Mutations in a minibinder against a bacterial ASCH domain-containing protein

The starting design is a minibinder of 72 residues: MSPERLAEVRREAVAALARALGDTEESVKAAKRGFRDFLRYLDPDATLEEILERFQAFYDADDGDFVEKRRP

Its target is a bacterial ASCH domain-containing protein, or possibly one domain of it: MLKNVEVFWQNFLDKHELDMLMPDVWMFGDGSSEMGNRLGQLVVSGRKTATCSSLDIYKMEEEQLPKAGQYDIILDGQSQPLAIIRTTKVEIMPMNKVSESFAQAEGEGDLTLDYWYEEHARFFKEELAPYQLQFYPDMLLVCQSFEVVDLYTEKE

The two are predicted to dock like this:
């Protein structure tokens, strides 16, 4: 519900004495409630502090790349507000050159680079197909590091 | 359809819907989100006119609570 998101954002602005437009609003995962909730909880717990995206999809959609300092509002798998994150670093790199520390920061599975690569290869093959784009091991990723700056509480 | 044609279709569909929604920055964002979700239902053999009509119908049937992106 967009109303809850707007209240969440306004409360964040008031708390920090900020005045700025509401940022992009989205959930992690592949659009499913299960993955959105699973990855969202990794963010809430502090285990997930990084994410990545296909540069080719950014180009196809003609979207601006993320920038350090930007905020994003994260939803859970039921499209309810979950957290506000702030991007701390943006780096474009080939997928097969992602570091072990970045894979660990994505917070999934056993935190190994092998697990990260297998899961992300599967994820990106599914995400690229509707765009008629091919997966390849050295495709460019937009890698974002971030921190949680607020957590949603329904009472407030 | 080829990636080049898909990109062209996307530009046309997003522009058409954004104009219908008021041609504001918010309208363009909404159209982009809608097309991202519509992409899974896109008929590659349809004409541009058919795609635009189906996209409008798809958008009108939804509450407009599309998420912006999908990220791992």
């Amino acid at each position: 519900m967009l109303k809850n998101v707007e209240v969440f954002w306004q409360n964040f602005l008031d708390k920090h004495e900020l005045d700025m437009l509401m940022p992009d609003v989205w959930m992690f995962g592949d659009g499913s409630s299960e993955m959105g909730n699973r990855l969202g909880q990794l963010v809430v717990s502090g285990r997930k502090t990084a994410t990545c995206s296909s540069l080719d999809i950014y180009k196809m959609e003609e979207e601006q790349l993320p920038k350090a300092g930007q905020y994003d509002i994260i939803l859970d798998g039921q499209s309810q507000p979950l957290a506000i994150i702030r991007t701390t670093k943006v780096e474009i790199m080939p997928m097969n050159k992602v570091s072990e520390s970045f894979a660990q920061a994505e917070g999934e599975g056993d935190l190994t680079l092998d697990y990260w690569y297998e899961e992300h290869a599967r994820f990106f093959k599914e995400e690229l197909a509707p765009y008629q784009l091919q997966f390849y091991p050295d495709m460019l990723l937009v890698c974002q590091s971030f921190e949680v700056v607020d957590l949603y509480t329904e009472k407030e | 359809m080829s990636p080049e044609r898909l990109a062209e279709v996307r530009r046309e569909a997003v522009a058409a819907l954004a104009r219908a929604l008021g041609d504001t920055e918010e309208s363009v964002k909404a159209a982009k989100r809608g097309f991202r979700d519509f992409l899974r239902y896109l008929d590659p053999d349809a004409t541009l006119e058919e795609i635009l009509e189906r996209f409008q119908a798809f958008y009108d049937a939804d509450d407009g609570d599309f998420v912006e992106k999908r990220r791992p």

All structures and binding outcomes here are computed, and none is measured.

The binder sits on the target through two helices and its C-terminal tail. On helix 1, P3 and L6 rest against target Q132 and Y131, while R10 and R11 meet target E61 and E62. On helix 2, R36 forms a salt bridge with target E61, and L39 lies against target P130 and Y131. In the tail, R70 contacts target D30 and E127, and R71 lies along target W26 and F28. The last residue, P72, sits among target C52, H120 and F123, with its backbone hydrogen bonded to target K48 and T51. Each trial is compared with the parent, the best design up to that point.

Trial 1. The L39F/P72K variant is predicted to be a weaker binder than the parent. It has no reliable pose, so its contacts are unknown. Lysine may be poorly suited to the largely nonpolar site around target C52 and F123, or phenylalanine may crowd target P130 and Y131. The two effects cannot be separated.

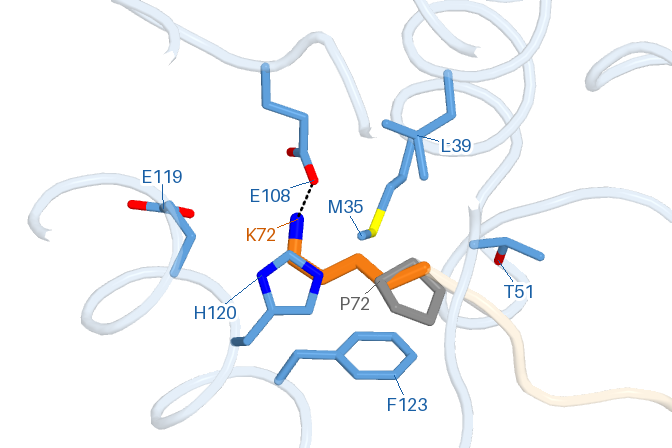
P72K near target M35, H120 and F123, with the old side chain gray, the new one orange and target residues blue. Dashes in these pictures mark polar contacts in a single prediction; the discussion ignores those that don't recur across predictions.

Trial 2. R70K leaves predicted binding unchanged, and the parent stays. Lysine still touches target D30 but loses the hydrogen bond to its backbone, and it trades target E127 for F123. Binder R71 also loses its hydrogen bond to target Y58. These bonds seem either minor or offset by the new contact.

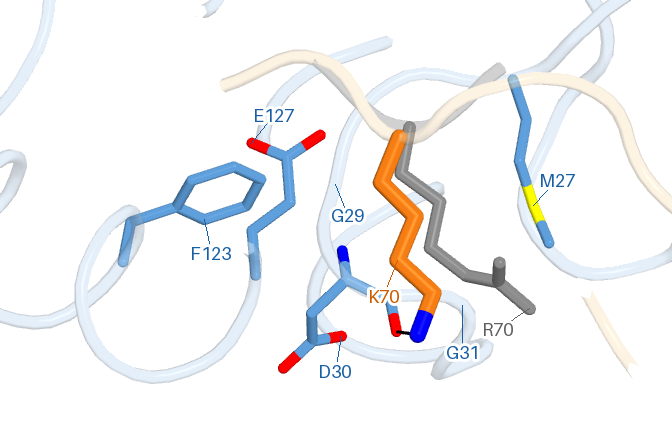
R70K with target D30, F123 and E127.

Trial 3. The L39M variant's affinity is expected to stay level with the parent's. Methionine covers target P130 and Y131 as leucine does, which suggests that a flexible nonpolar side chain of similar size serves these rings equally well. Leucine is kept.

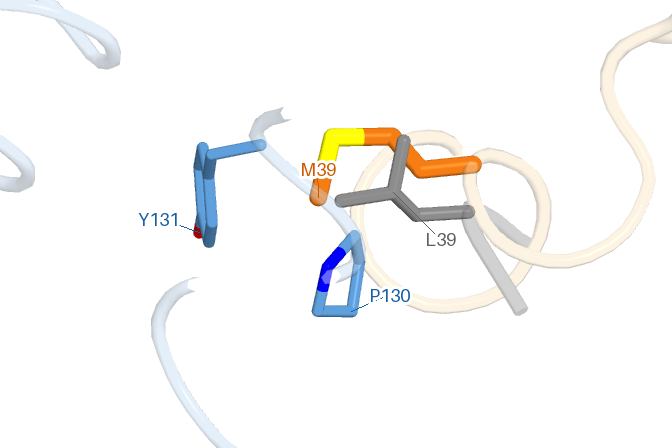
L39M beside target P130 and Y131.

Trial 4. R11Y/P72M, in helix 1 and the tail, weakens modelled binding. The variant cannot be placed with confidence. Tyrosine lacks the charge for the parent's salt bridge to target E62, and methionine is longer and more flexible than the proline beside target H120 and F123. Either mutation could be responsible.

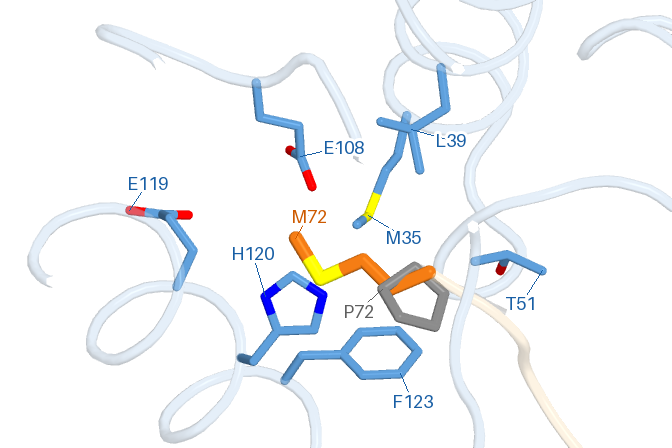
P72M with target M35, H120 and F123.

Trial 5. The R36L variant is computed to bind more weakly than the parent. Arginine pairs with target E61, whereas leucine is shorter and offers a carboxylate no charge partner. Loss of that salt bridge is the likely cause, though there is no dependable pose to confirm it.

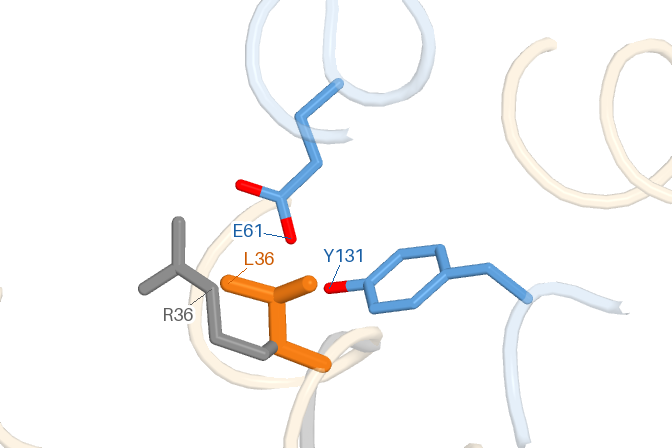
R36L laid onto the parent's pose, with target E61 and Y131.

Trial 6. R40M/R71N weakens predicted binding, and the pose becomes uncertain. In the parent, R40 only grazes target E127, while R71 lies on target W26 and F28 and hydrogen bonds to G29, S53 and Y58. Asparagine is probably too short to span that site, which makes R71N the likelier cause, although it is not tested alone.

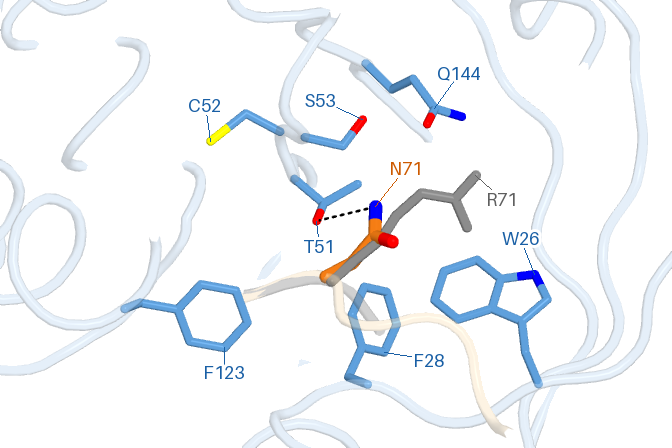
R71N with target W26, F28 and S53.

Trial 7. The L6V variant's predicted affinity rises far above the parent's. Leucine contacts only target Y131, whereas valine touches M60 and Q132 as well. A shorter side chain reaching more of the target suggests that helix 1 can settle closer to this surface. The variant becomes the parent.

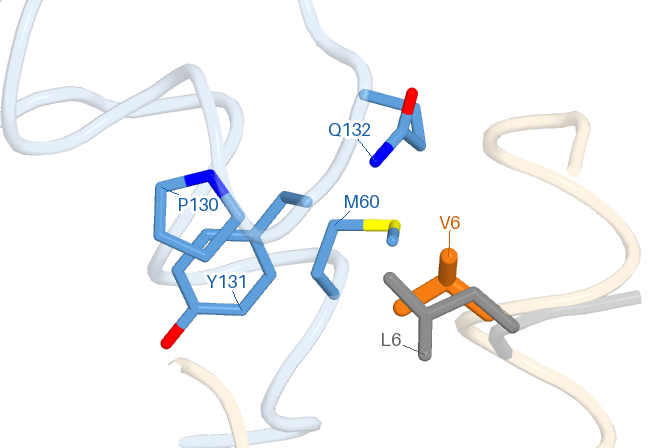
L6V with target M60, Y131 and Q132.

Trial 8. P3S/R11N, both in helix 1, greatly weakens modelled binding and leaves no trustworthy pose. Serine removes the proline ring that rests on target Q132 and L133, and asparagine removes the charge that pairs with target E62. The damage may come from lost packing, lost charge or both.

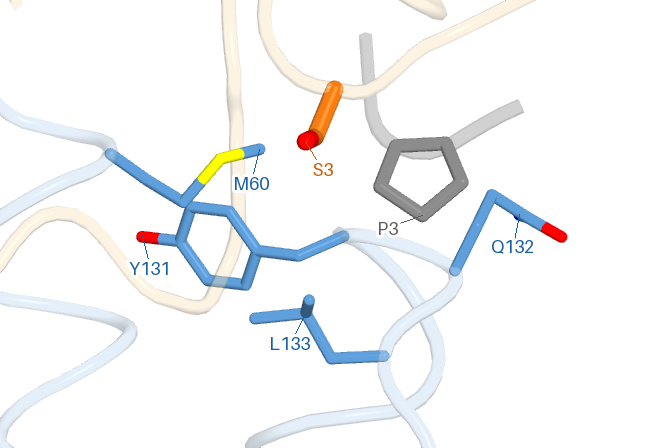
P3S laid onto the parent's pose, with target M60, Q132 and L133.

Trial 9. The M1L variant is no different from the parent in predicted binding. Leucine makes fuller contact with target Q132, which methionine only brushes. Elsewhere, binder A7 loses touch with target M60, and binder E68 approaches the like charge of target D24. These small changes may cancel, and methionine stays.

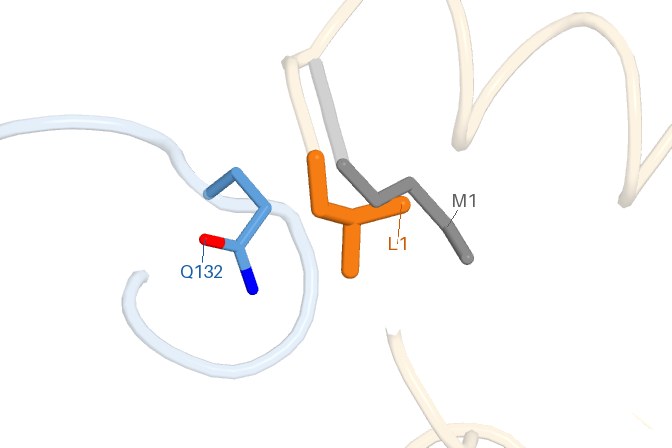
M1L beside target Q132.

Trial 10. R36L, now on the parent carrying V6, greatly weakens computed binding. Here arginine both lies against target E61 and forms a salt bridge with it, and the leucine variant again has no reliable pose. A loss on two backgrounds supports the idea that this acidic site needs a positive partner.

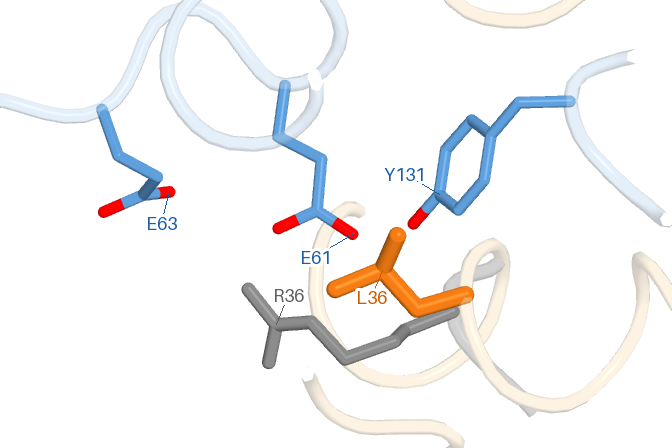
R36L laid onto the parent's pose, with target E61, E63 and Y131.

Trial 11. The E68D variant's affinity is predicted to stay level with the parent's. Aspartate keeps both the negative charge and the contact with target W26, so the extra length of glutamate appears to matter little. The mutation is not carried forward.

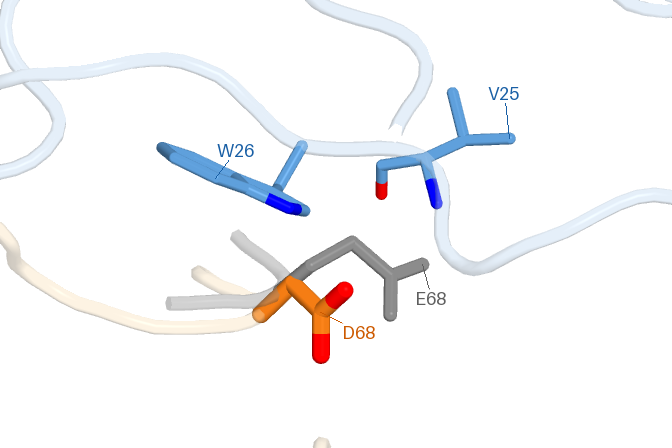
E68D with target V25 and W26.

Trial 12. A7K/P72I, in helix 1 and at the C-terminus, strengthens predicted binding. K7 keeps alanine's contact with target M60 and extends to the acidic E62. I72 retains the backbone hydrogen bonds to target K48 and T51, adds one to the backbone of C52, and reaches M35 and F124 as well as H120 and F123. Isoleucine plausibly fills this pocket better, and unlike proline it has a backbone NH to donate. Binder P3 also gains contact with target M60, while binder R70 comes away from target E127. Neither mutation can be credited alone, and both pass into the new parent.

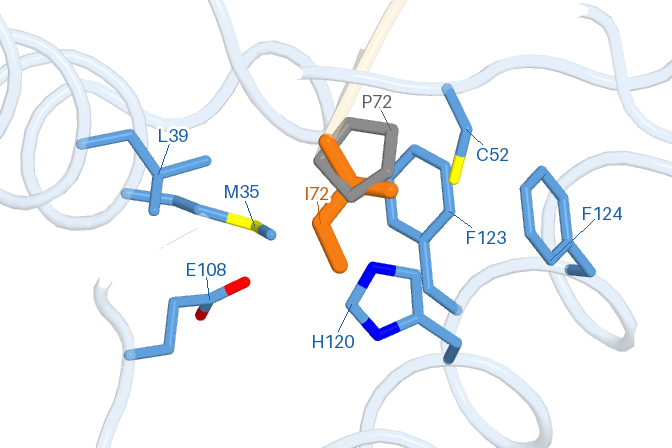
P72I with target M35, C52, H120, F123 and F124.

Trial 13. The R40K variant is modelled as binding no differently from the parent. R40 now forms a salt bridge with target E127, which lysine gives up for a glancing contact with target P130. That bridge apparently contributes little, and the parent is unchanged.

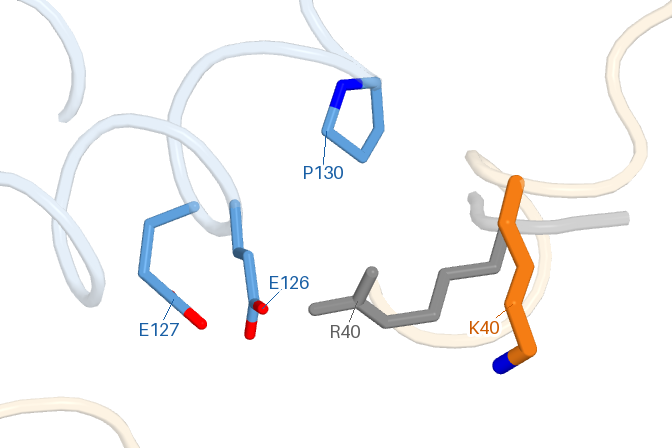
R40K with target E126, E127 and P130.

Trial 14. F35W leaves computed binding where it is. Neither aromatic side chain makes a lasting contact with the target, which fits a position outside the interface. Binder K7 gains a salt bridge to target E62 without evident benefit, and phenylalanine stays.

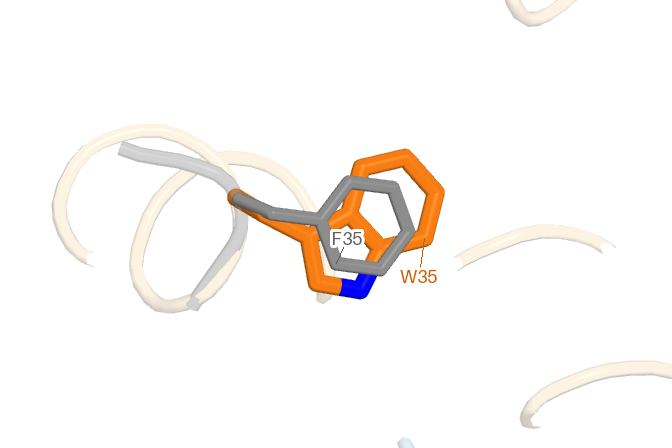
F35W, with no target residue near enough to draw.

Trial 15. The M1Y/K32Y variant's expected affinity sinks far below the parent's, and its pose is unresolved. In the parent, M1 only skims target Q132, while K32 forms a salt bridge with target E63. Removing a positive charge from this acidic stretch is a plausible cost, but the tyrosine at position 1 may also contribute.

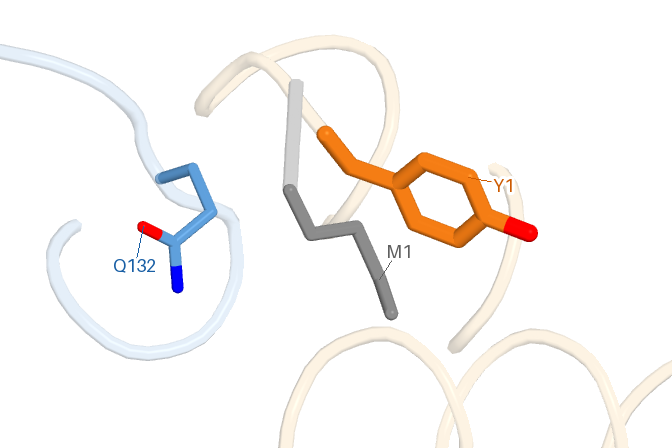
M1Y laid onto the parent's pose, with target Q132.

Trial 16. R70K, in the tail that now ends in I72, leaves predicted binding as is. Arginine makes only marginal contact with target M27, and lysine is similarly loose against target G29, F123 and E127. Neither long, basic side chain seems to do much here, and the parent stands.

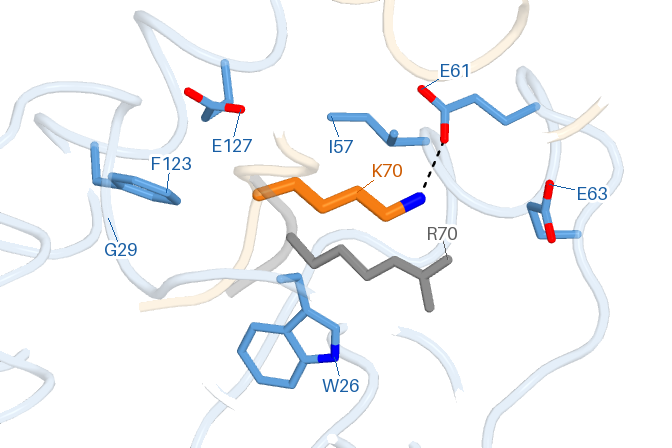
R70K with target G29, F123 and E127.

Trial 17. The M1Y variant is predicted to be a weaker binder than the parent. Tyrosine sits more fully against target Q132 than methionine does, and binder R70 gains a salt bridge to target E127, so the contacts do not explain the loss. The drop is smaller than in trial 15, which suggests that K32Y adds its own cost there.

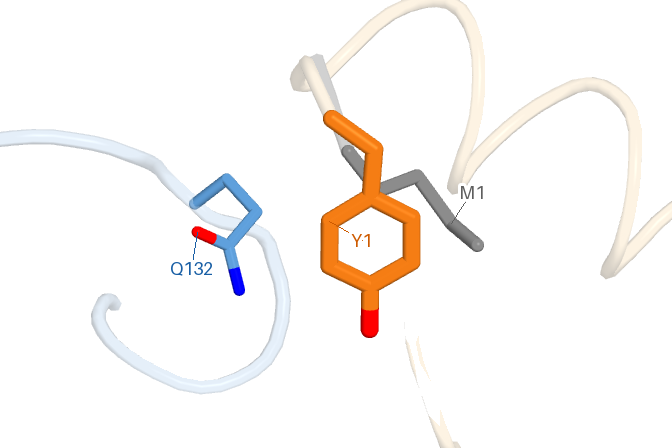
M1Y beside target Q132.

Trial 18. R70G greatly strengthens modelled binding. In place of arginine's faint contact with target M27, glycine forms a backbone hydrogen bond with the backbone of target G29. Helix 2 gains too: K29 pairs with target D24, and R36 adds a salt bridge to target E127 and a hydrogen bond to Y131. Binder R71 loses its hydrogen bonds to target Y58 and Q144. Glycine may let the tail adopt a shape that arginine and lysine disfavor, while leaving room for R36 near target E127. The variant becomes the parent.

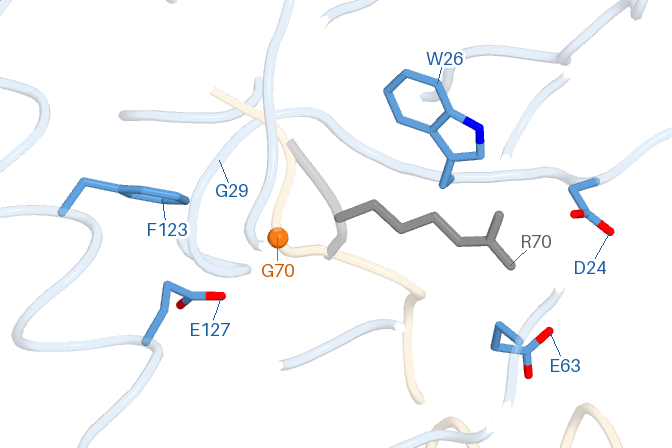
R70G with target D24, W26, G29 and E127.

Trial 19. The R36K variant's computed affinity stays level with the parent's. Lysine keeps the salt bridges to target E61 and E127 and loses the hydrogen bond to Y131. Set beside the leucine results, this suggests that a long, positive side chain matters more than that hydrogen bond. Arginine is kept.

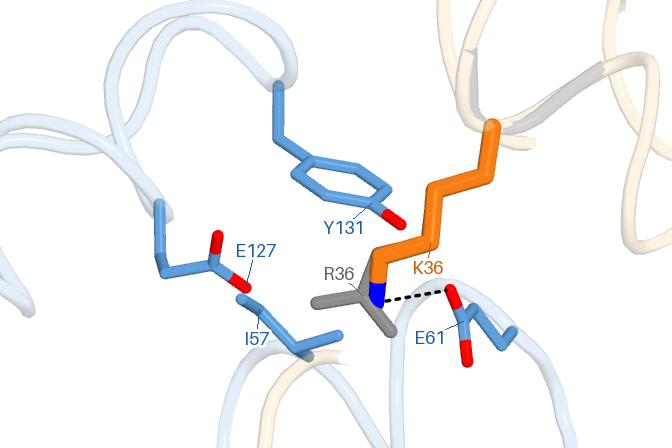
R36K with target E61, E127 and Y131.

The best design overall carries L6V/A7K/R70G/P72I. Its interface is modelled with confidence, and it is predicted to bind far more strongly than the starting design. Its sequence is: MSPERVKEVRREAVAALARALGDTEESVKAAKRGFRDFLRYLDPDATLEEILERFQAFYDADDGDFVEKGRI

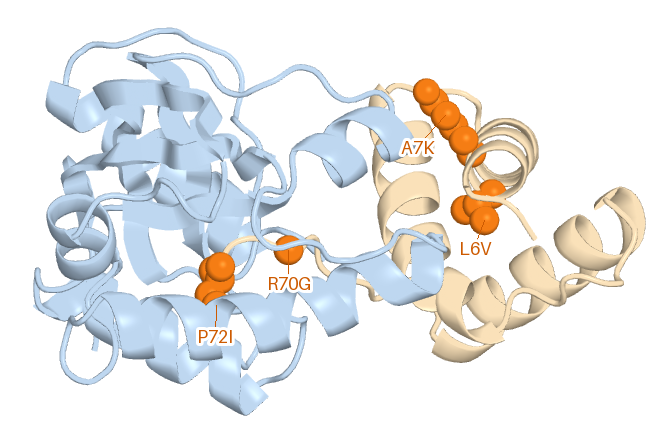
The whole final complex, with the target pale blue, the binder pale orange and the side chains that differ from the start as orange spheres.

On helix 1, the predictions favor compact nonpolar residues against target M60 and Y131 to L133. Valine at binder position 6 is much preferred to leucine, with P3 packing beside it. On helix 2, position 39 accepts leucine or methionine against target P130 and Y131.

They also favor positive side chains facing target E61, E62 and E63. The clearest case is binder position 36, where arginine or lysine reaches both E61 and E127 of the target. Binder K7, R11 and K32 fit the same pattern, though their evidence comes from paired mutations.

In the tail, the favored arrangement relies on backbone hydrogen bonds and nonpolar packing: glycine at position 70 against target G29, R71 along target W26, and isoleucine at position 72, introduced together with K7, in the pocket of target M35, C52, H120, F123 and F124. The predictions argue against leucine at binder position 36, tyrosine at position 1 and a long basic residue at position 70. Less directly, they caution against removing the charges of binder R11, K32 or R71, or ending the chain in lysine or methionine.